Designing a minibinder against an ABM domain-containing protein

The target was an ABM domain-containing protein from unclassified Halodesulfovibrio.

Target sequence: MEIRIIADIVATAGFEEELKTQLLDLADKSQSEAGCKTYTVHSDTTSPSRFFIYEIWENNDCLEKHENSPHFKHFIKSSEDTLSEIQVHLINALVE

Starting binder: MTLEEIIRLIRGKKSKSPSALFLAMGDIWEIVKEYPDFSEEDKIEIRSVYYQEANELAKELKKQ

Backbone model:
């Protein structure tokens, strides 16, 4: 069963470019993982500190492997000081 | 170990940063591997509960 995620992420004030770079590196590595169907990063049009990631994974096992990957762990560690808010939503597609 | 016990472990997690909660998700999956009887549905429920608890804690950290 596909797993669909929206992550809503806010940079610590003054760290917007640093967090953006961290997110783009994470996305680049995540997009090449087995079972990653979609991994896109977006910036909010009015808030320069707010970003969104839209993800689709083939199944929970693929997403579990992503969460144990070196690039995921690196992002989590490197973002400890650049990220001020995160909300992660597990979502269903109502239309395909 | 039962699904309820995993959920209790999730709810007991504490962190100083919102992103560090998602590092611990990898640790949850290492524990789940020790119990091969969890279904795909159980794993999705574990994930859903984890996101819910992590989102709530992240809101608490923002308020401080």
């Amino acid at each position: 069963m596909e797993i669909r995620i929206i992550a809503d992420i806010v940079a610590t004030a003054g760290f917007e470019e640093e967090l953006k770079t961290q997110l783009l590196d994470l996305a680049d590595k995540s997009q090449s993982e087995a079972g990653c169907k979609t991994y896109t990063v977006h910036s909010d049009t009015t808030s320069p500190s707010r970003f969104f990631i839209y993800e689709i994974w083939e199944n929970n096992d693929c997403l579990e492997k992503h969460e144990n990957s070196p690039h995921f762990k690196h992002f989590i560690k490197s973002s400890e000081d650049t990220l001020s808010e995160i909300q992660v939503h597990l979502i269903n597609a109502l239309v395909e | 170990m039962t699904l309820e016990e995993i959920i209790r472990l999730i709810r007991g997690k504490k962190s100083k940063s919102p992103s560090a909660l998602f590092l611990a998700m990898g640790d949850i999956w290492e524990i789940v591997k020790e119990y091969p009887d969890f279904s795909e549905e159980d794993k999705i429920e574990i994930r859903s509960v984890y996101y819910q608890e992590a989102n709530e804690l992240a809101k608490e950290l923002k308020k401080q």

All structures and binding effects here were computed rather than measured, and could be mistaken.

The first variant combined Gly26→Glu and Lys33→Gln in the binder's second helix, and predicted binding held steady. Gly26 had grazed the target's Asn68, whereas glutamate formed a salt bridge with its Lys73. Gln33 brushed the target's Glu64, where lysine had made no lasting contact. The new charge pair brought no net gain, and the starting design was retained.

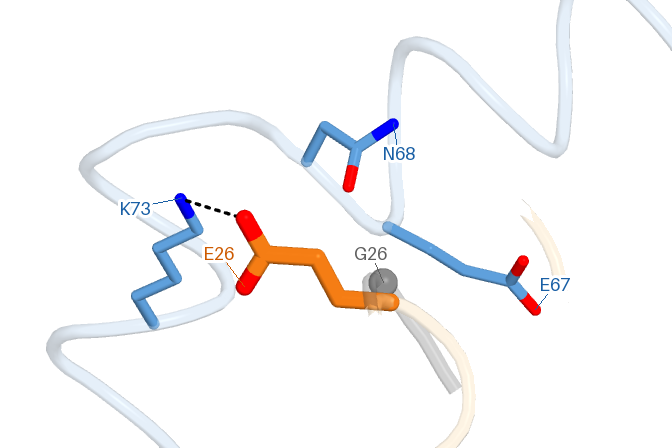
Gly26→Glu near the target's Glu67, Asn68 and Lys73, with the old side chain gray, the new one orange and target residues blue. The close-ups each come from a single predicted structure, whose polar contacts are dashed; only those that persist from model to model count as bonds in the text.

Tyr50→Phe with Ala58→Ser, both in the third helix, probably left the binder holding the target more tightly. Neither ring at position 50 made steady contact. Ala58 had only skimmed the target's Ile86 and Gln87, but serine packed against Ile86 and hydrogen-bonded to its backbone. A small hydroxyl suits an exposed strand backbone, though neither swap was tested alone. This became the best design so far.

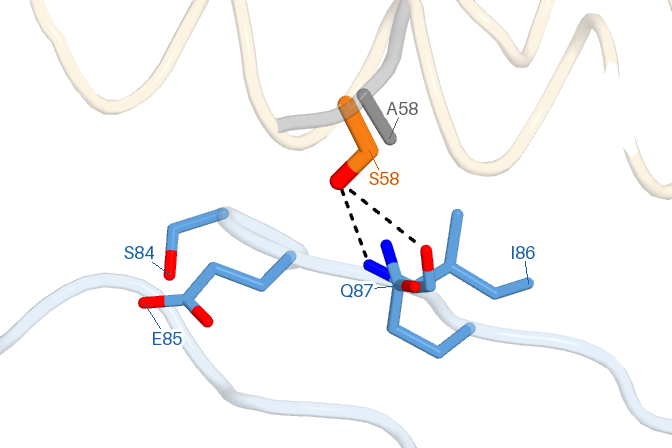
Ala58→Ser beside target residues Ser84 to Gln87.

The predicted affinity of the Ser19→Lys, Trp29→Pro variant came out far behind the best design so far. Ser19 had rested on the target's Glu80, while lysine reached the backbone of its Ser79, Glu80 and Leu83. Trp29 had lain against the target's Asn60 and Glu64 and hydrogen-bonded to Glu67; proline kept only the Glu64 contact and may have distorted the second helix. Both swaps were dropped.

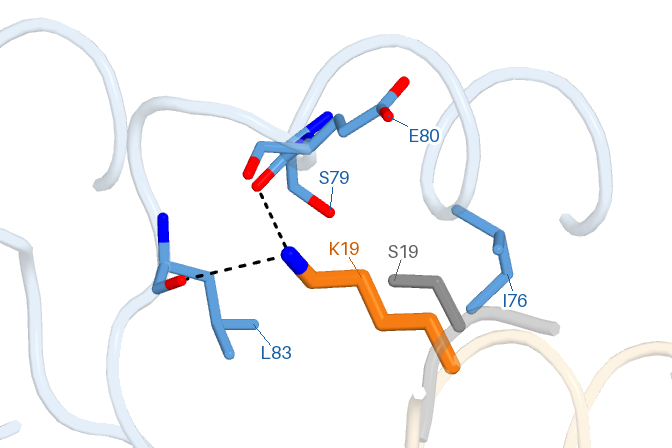
Ser19→Lys with the target's Ile76, Ser79, Glu80 and Leu83.

With Ser19→Gly and Lys62→Met, modelled binding stayed level. Glycine gave up the contact with the target's Glu80 and only grazed Ile76. Methionine lay against the target's Glu85 as lysine had, but without the salt bridge. Neither lost interaction seemed essential, and the pair was not kept.

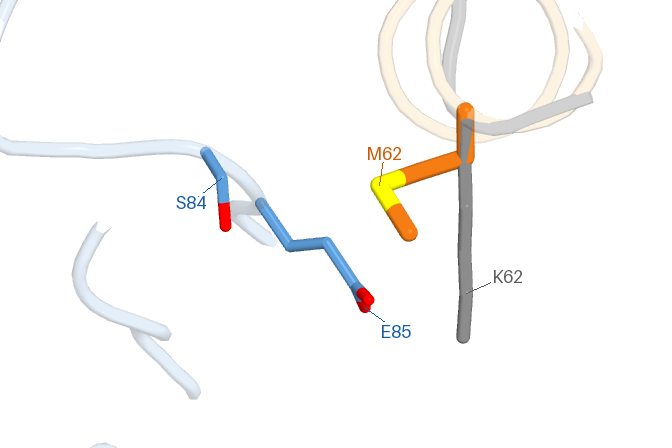
Lys62→Met beside the target's Ser84 and Glu85.

Ile44→Gly with Ser58→Leu likely left binding much weaker. In the third helix, Ile44 had covered the target's Met1 and Ile3, whereas glycine merely brushed Leu90. Leucine at 58 touched the target's Glu85 and Ile86 but had no hydroxyl for the backbone hydrogen bond. The binder's Asn55 also lost its backbone bond to the target's Gln87. Either swap could have been responsible, and both were discarded.

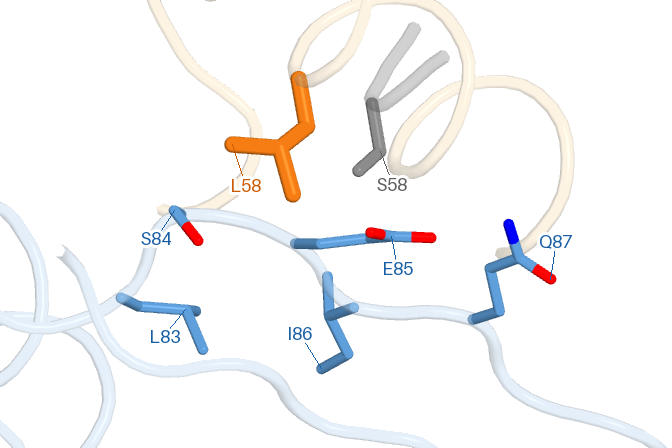
Ser58→Leu against target residues Leu83 to Gln87.

The Ser48→Asn, Ser58→His variant also fell far behind in computed affinity and was set aside. Asparagine settled against the target's Leu90, which Ser48 had scarcely reached. Histidine, like leucine, contacted the target's Glu85 and Ile86 without serine's hydrogen bond, and Asn55 again lost its backbone bond to that strand. The repetition suggested that bulk at 58 disturbs the fit, although both tests included a second swap.

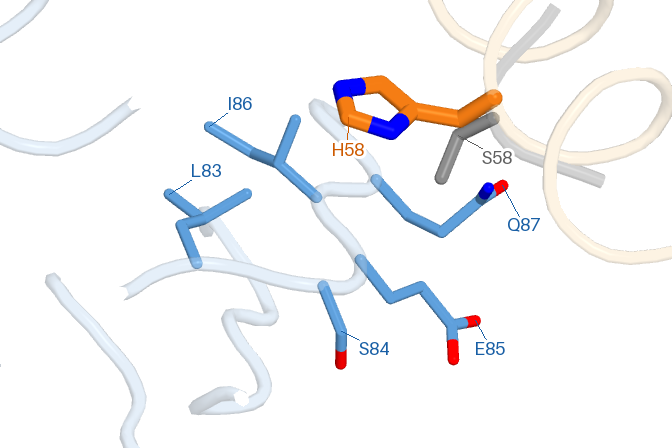
Ser58→His against target residues Leu83 to Gln87.

Lys13→Ile left predicted binding unchanged. Neither side chain made lasting contact with the target from this binder loop, so trading charge for a hydrophobic group apparently mattered little. Lysine stayed.

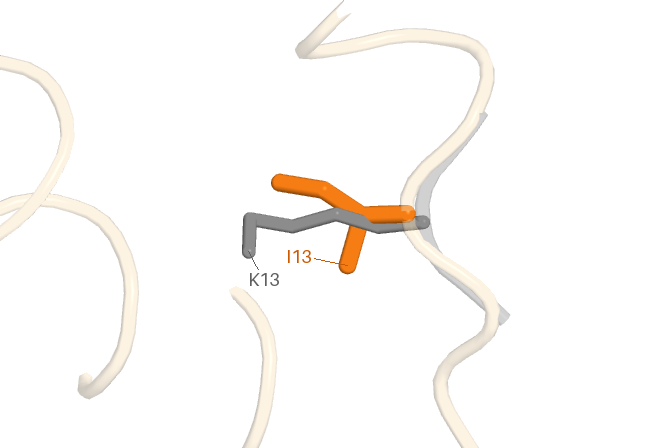
Lys13→Ile, with no target residue near enough to draw.

Ser19→Lys on its own probably loosened binding, and was rejected. Lysine kept serine's contact with the target's Glu80, bonded to that residue's backbone and reached Ile76. These added contacts did not explain the loss, though tolerance of serine and glycine hinted that small residues fit better. The drop was milder than with Trp29→Pro included, suggesting that proline had imposed its own cost.

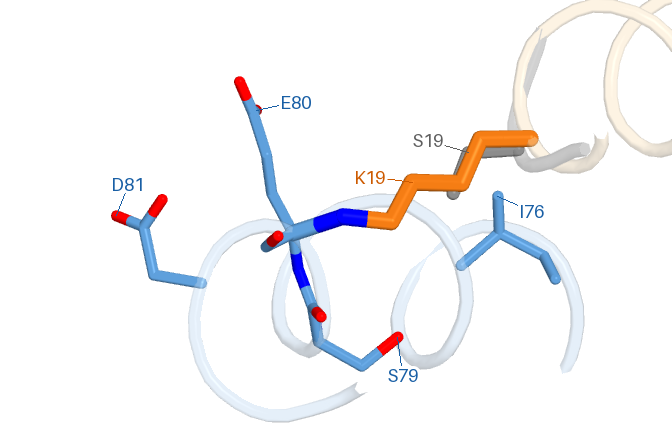
Ser19→Lys near the target's Ile76, Ser79, Glu80 and Asp81.

The predicted affinity of the Ile44→Gln, Arg47→Lys variant trailed by a wide margin. Polar glutamine abandoned isoleucine's packing on the target's Met1 and Ile3. Lysine preserved arginine's salt bridge to the target's Glu67 and its contact with Leu63, but lost the Asn60 hydrogen bond and the Leu90 packing. Conserving the charge did not rescue this pair, and neither swap was kept.

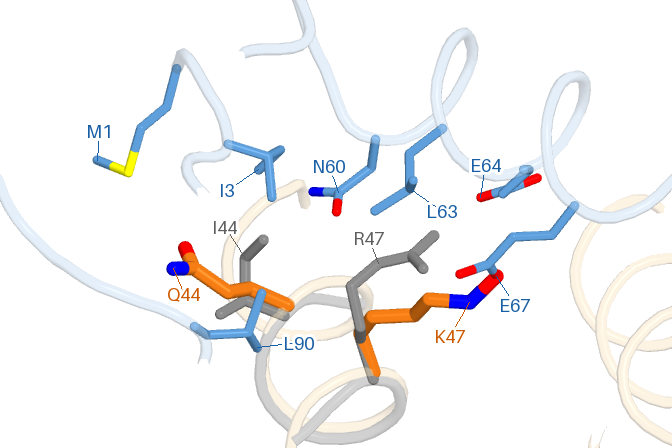
Ile44→Gln and Arg47→Lys among the target's Met1, Ile3, Asn60, Leu63, Glu64, Glu67 and Leu90.

With Pro18→Met, binding rose in the model. Proline, in the second helix, had touched the target's Ile86; methionine lay on its Ile76 instead. The binder's Phe22 exchanged the target's Ile86 for Glu67, while the binder's Leu23 lost contact with the target's Lys73 and Ile76. A flexible hydrophobic side chain may have let this helix sit better. The variant became the best design so far.

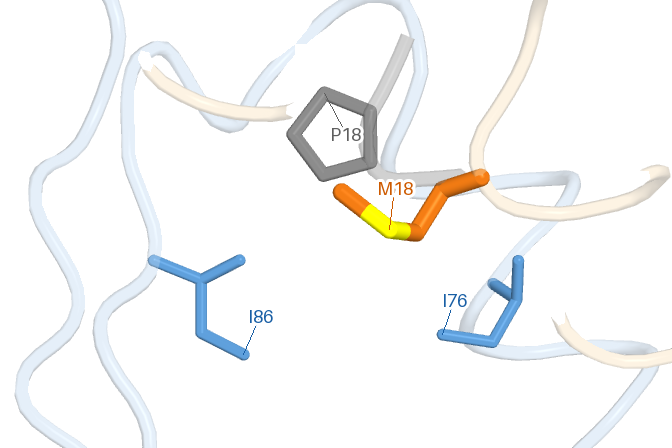
Pro18→Met with the target's Ile76 and Ile86.

Tyr51→Arg probably weakened binding greatly, and was dropped. From the third helix, tyrosine had packed against the target's Ile5, Val88 and Leu90 while hydrogen-bonding to Glu67. Arginine lay along the target's Val88, His89 and Leu90 and bonded to the Val88 backbone, but lost Ile5 and Glu67. A charged chain seemed a poor substitute for a ring on this hydrophobic patch.

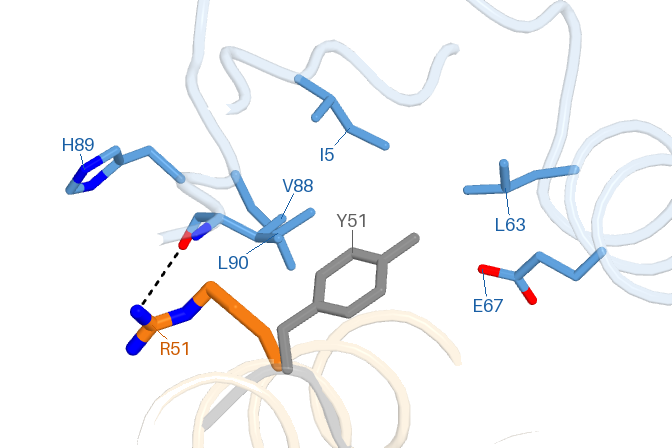
Tyr51→Arg among the target's Ile5, Leu63, Glu67, Val88, His89 and Leu90.

The Arg47→Ala variant came out behind in predicted affinity. Arginine had packed on the target's Ile3, Leu63 and Leu90, hydrogen-bonded to Asn60 and paired with Glu67. Alanine only brushed the target's Asn60 and Leu90. The binder's Tyr51 picked up packing on the target's Leu63 and Glu67, perhaps softening the loss, but arginine was retained.

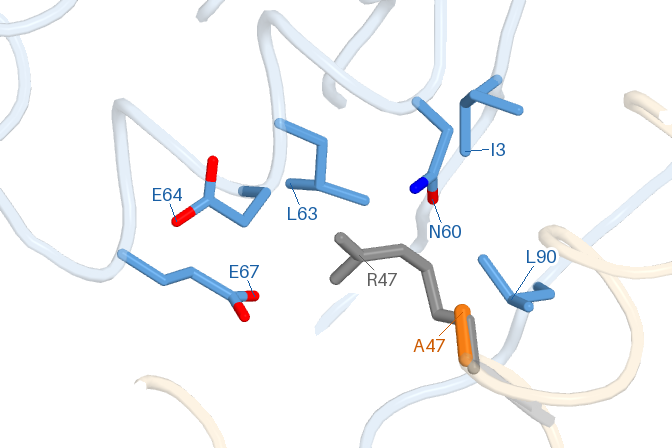
Arg47→Ala with the target's Ile3, Asn60, Leu63, Glu64, Glu67 and Leu90.

Modelled binding held steady after Glu40→Val, which was not adopted. Both side chains rested on the target's Met1, although the binder's Glu41 and Lys43 lost their target contacts. This third-helix position appeared not to need its charge.

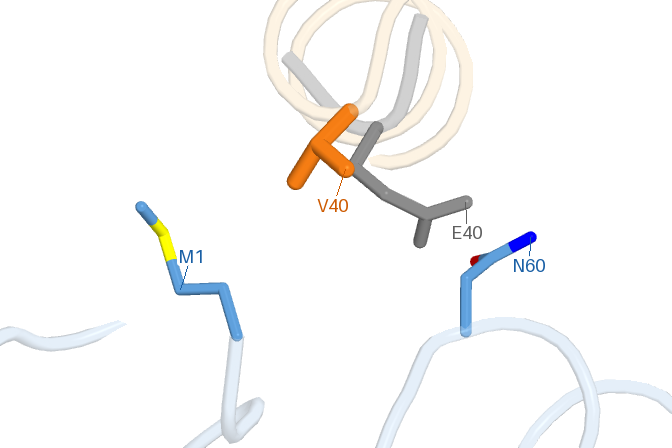
Glu40→Val near the target's Met1 and Asn60.

Glu41→Arg, one position along, likely left binding just as tight. Glutamate had touched the target's Met1, while arginine found no steady partner. That contact seemed dispensable, and the best design so far stood.

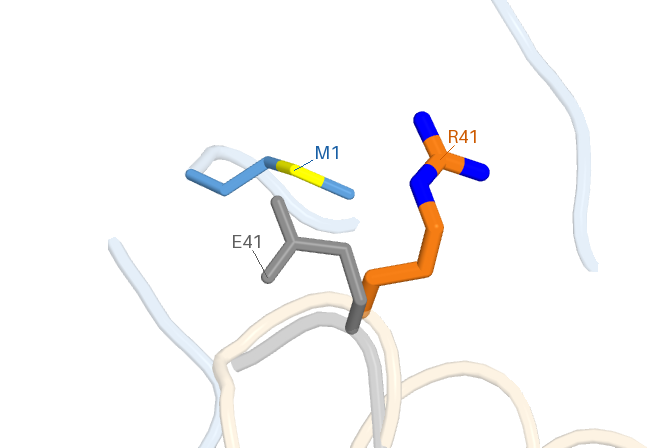
Glu41→Arg near the target's Met1.

The Ile44→Leu variant came out even in computed affinity, so isoleucine stayed. Leucine kept the contact with the target's Met1 and traded Ile3 for Leu90. Unlike glycine and glutamine, it preserved hydrophobic packing, which may explain why it was tolerated.

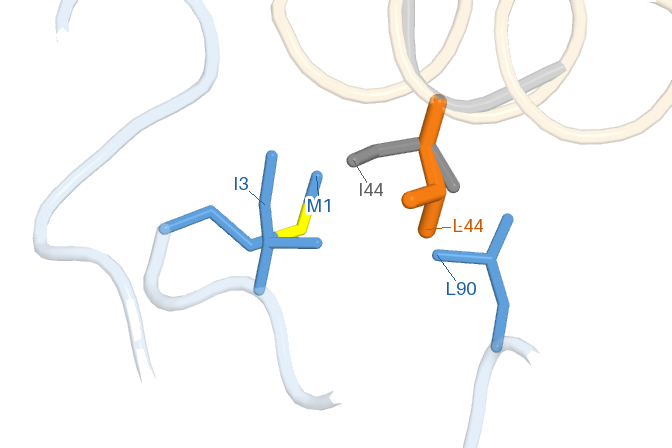
Ile44→Leu among the target's Met1, Ile3 and Leu90.

With Glu41→Ala and Phe50→Tyr, predicted binding was again about the same, and neither was kept. Alanine only grazed the target's Met1, and tyrosine lost phenylalanine's faint touch on the target's Glu67. Restoring Tyr50 at no apparent cost pointed to Ser58 as the likelier source of the earlier gain, without proving it.

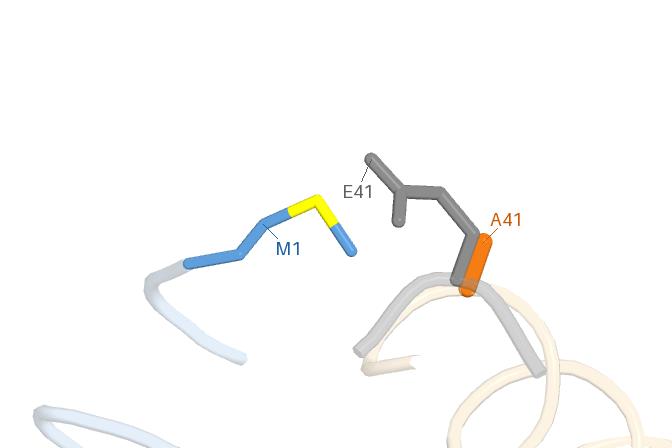
Glu41→Ala near the target's Met1.

The best design overall carried Pro18→Met, Tyr50→Phe and Ala58→Ser. Its interface was modelled with confidence, and its predicted binding was far better than at the start.

Final binder: MTLEEIIRLIRGKKSKSMSALFLAMGDIWEIVKEYPDFSEEDKIEIRSVFYQEANELSKELKKQ

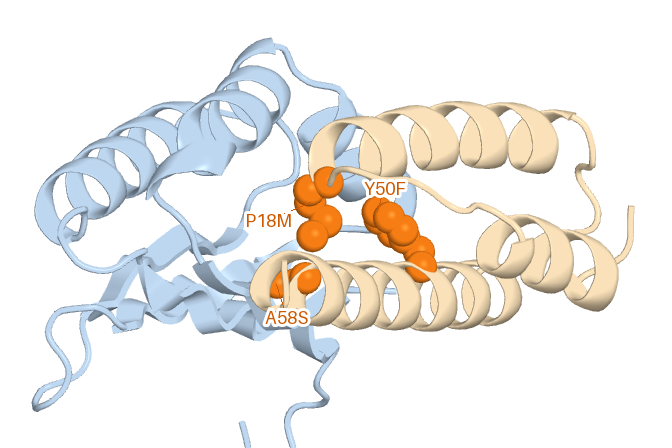
The final complex, with the target pale blue, the binder pale orange and the changed side chains as orange spheres.

The predictions favored a third helix combining hydrophobic packing with well-placed polar groups. Tyr51 covered the target's Ile5, Val88 and Leu90, and Arg47 lay over its Ile3, Leu63 and Leu90, with both reaching Glu67. Binder position 44 suited isoleucine or leucine against the target's Met1. A small serine at 58, together with Asn55, hydrogen-bonded to the target's backbone from Ile86 to Val88.

On the second helix, the predictions favored methionine at 18 against the target's Ile76, with aromatic Phe22 on the target's Phe72 and Ile76, and Trp29 on its Asn60 and Glu64. Binder positions 13, 40, 41, 50 and 62 tolerated the changes tried. Single swaps argued against lysine at 19, alanine at 47 and arginine at 51. Paired swaps cautioned, less certainly, against proline at 29, glycine or glutamine at 44, lysine at 47 and bulky residues at 58.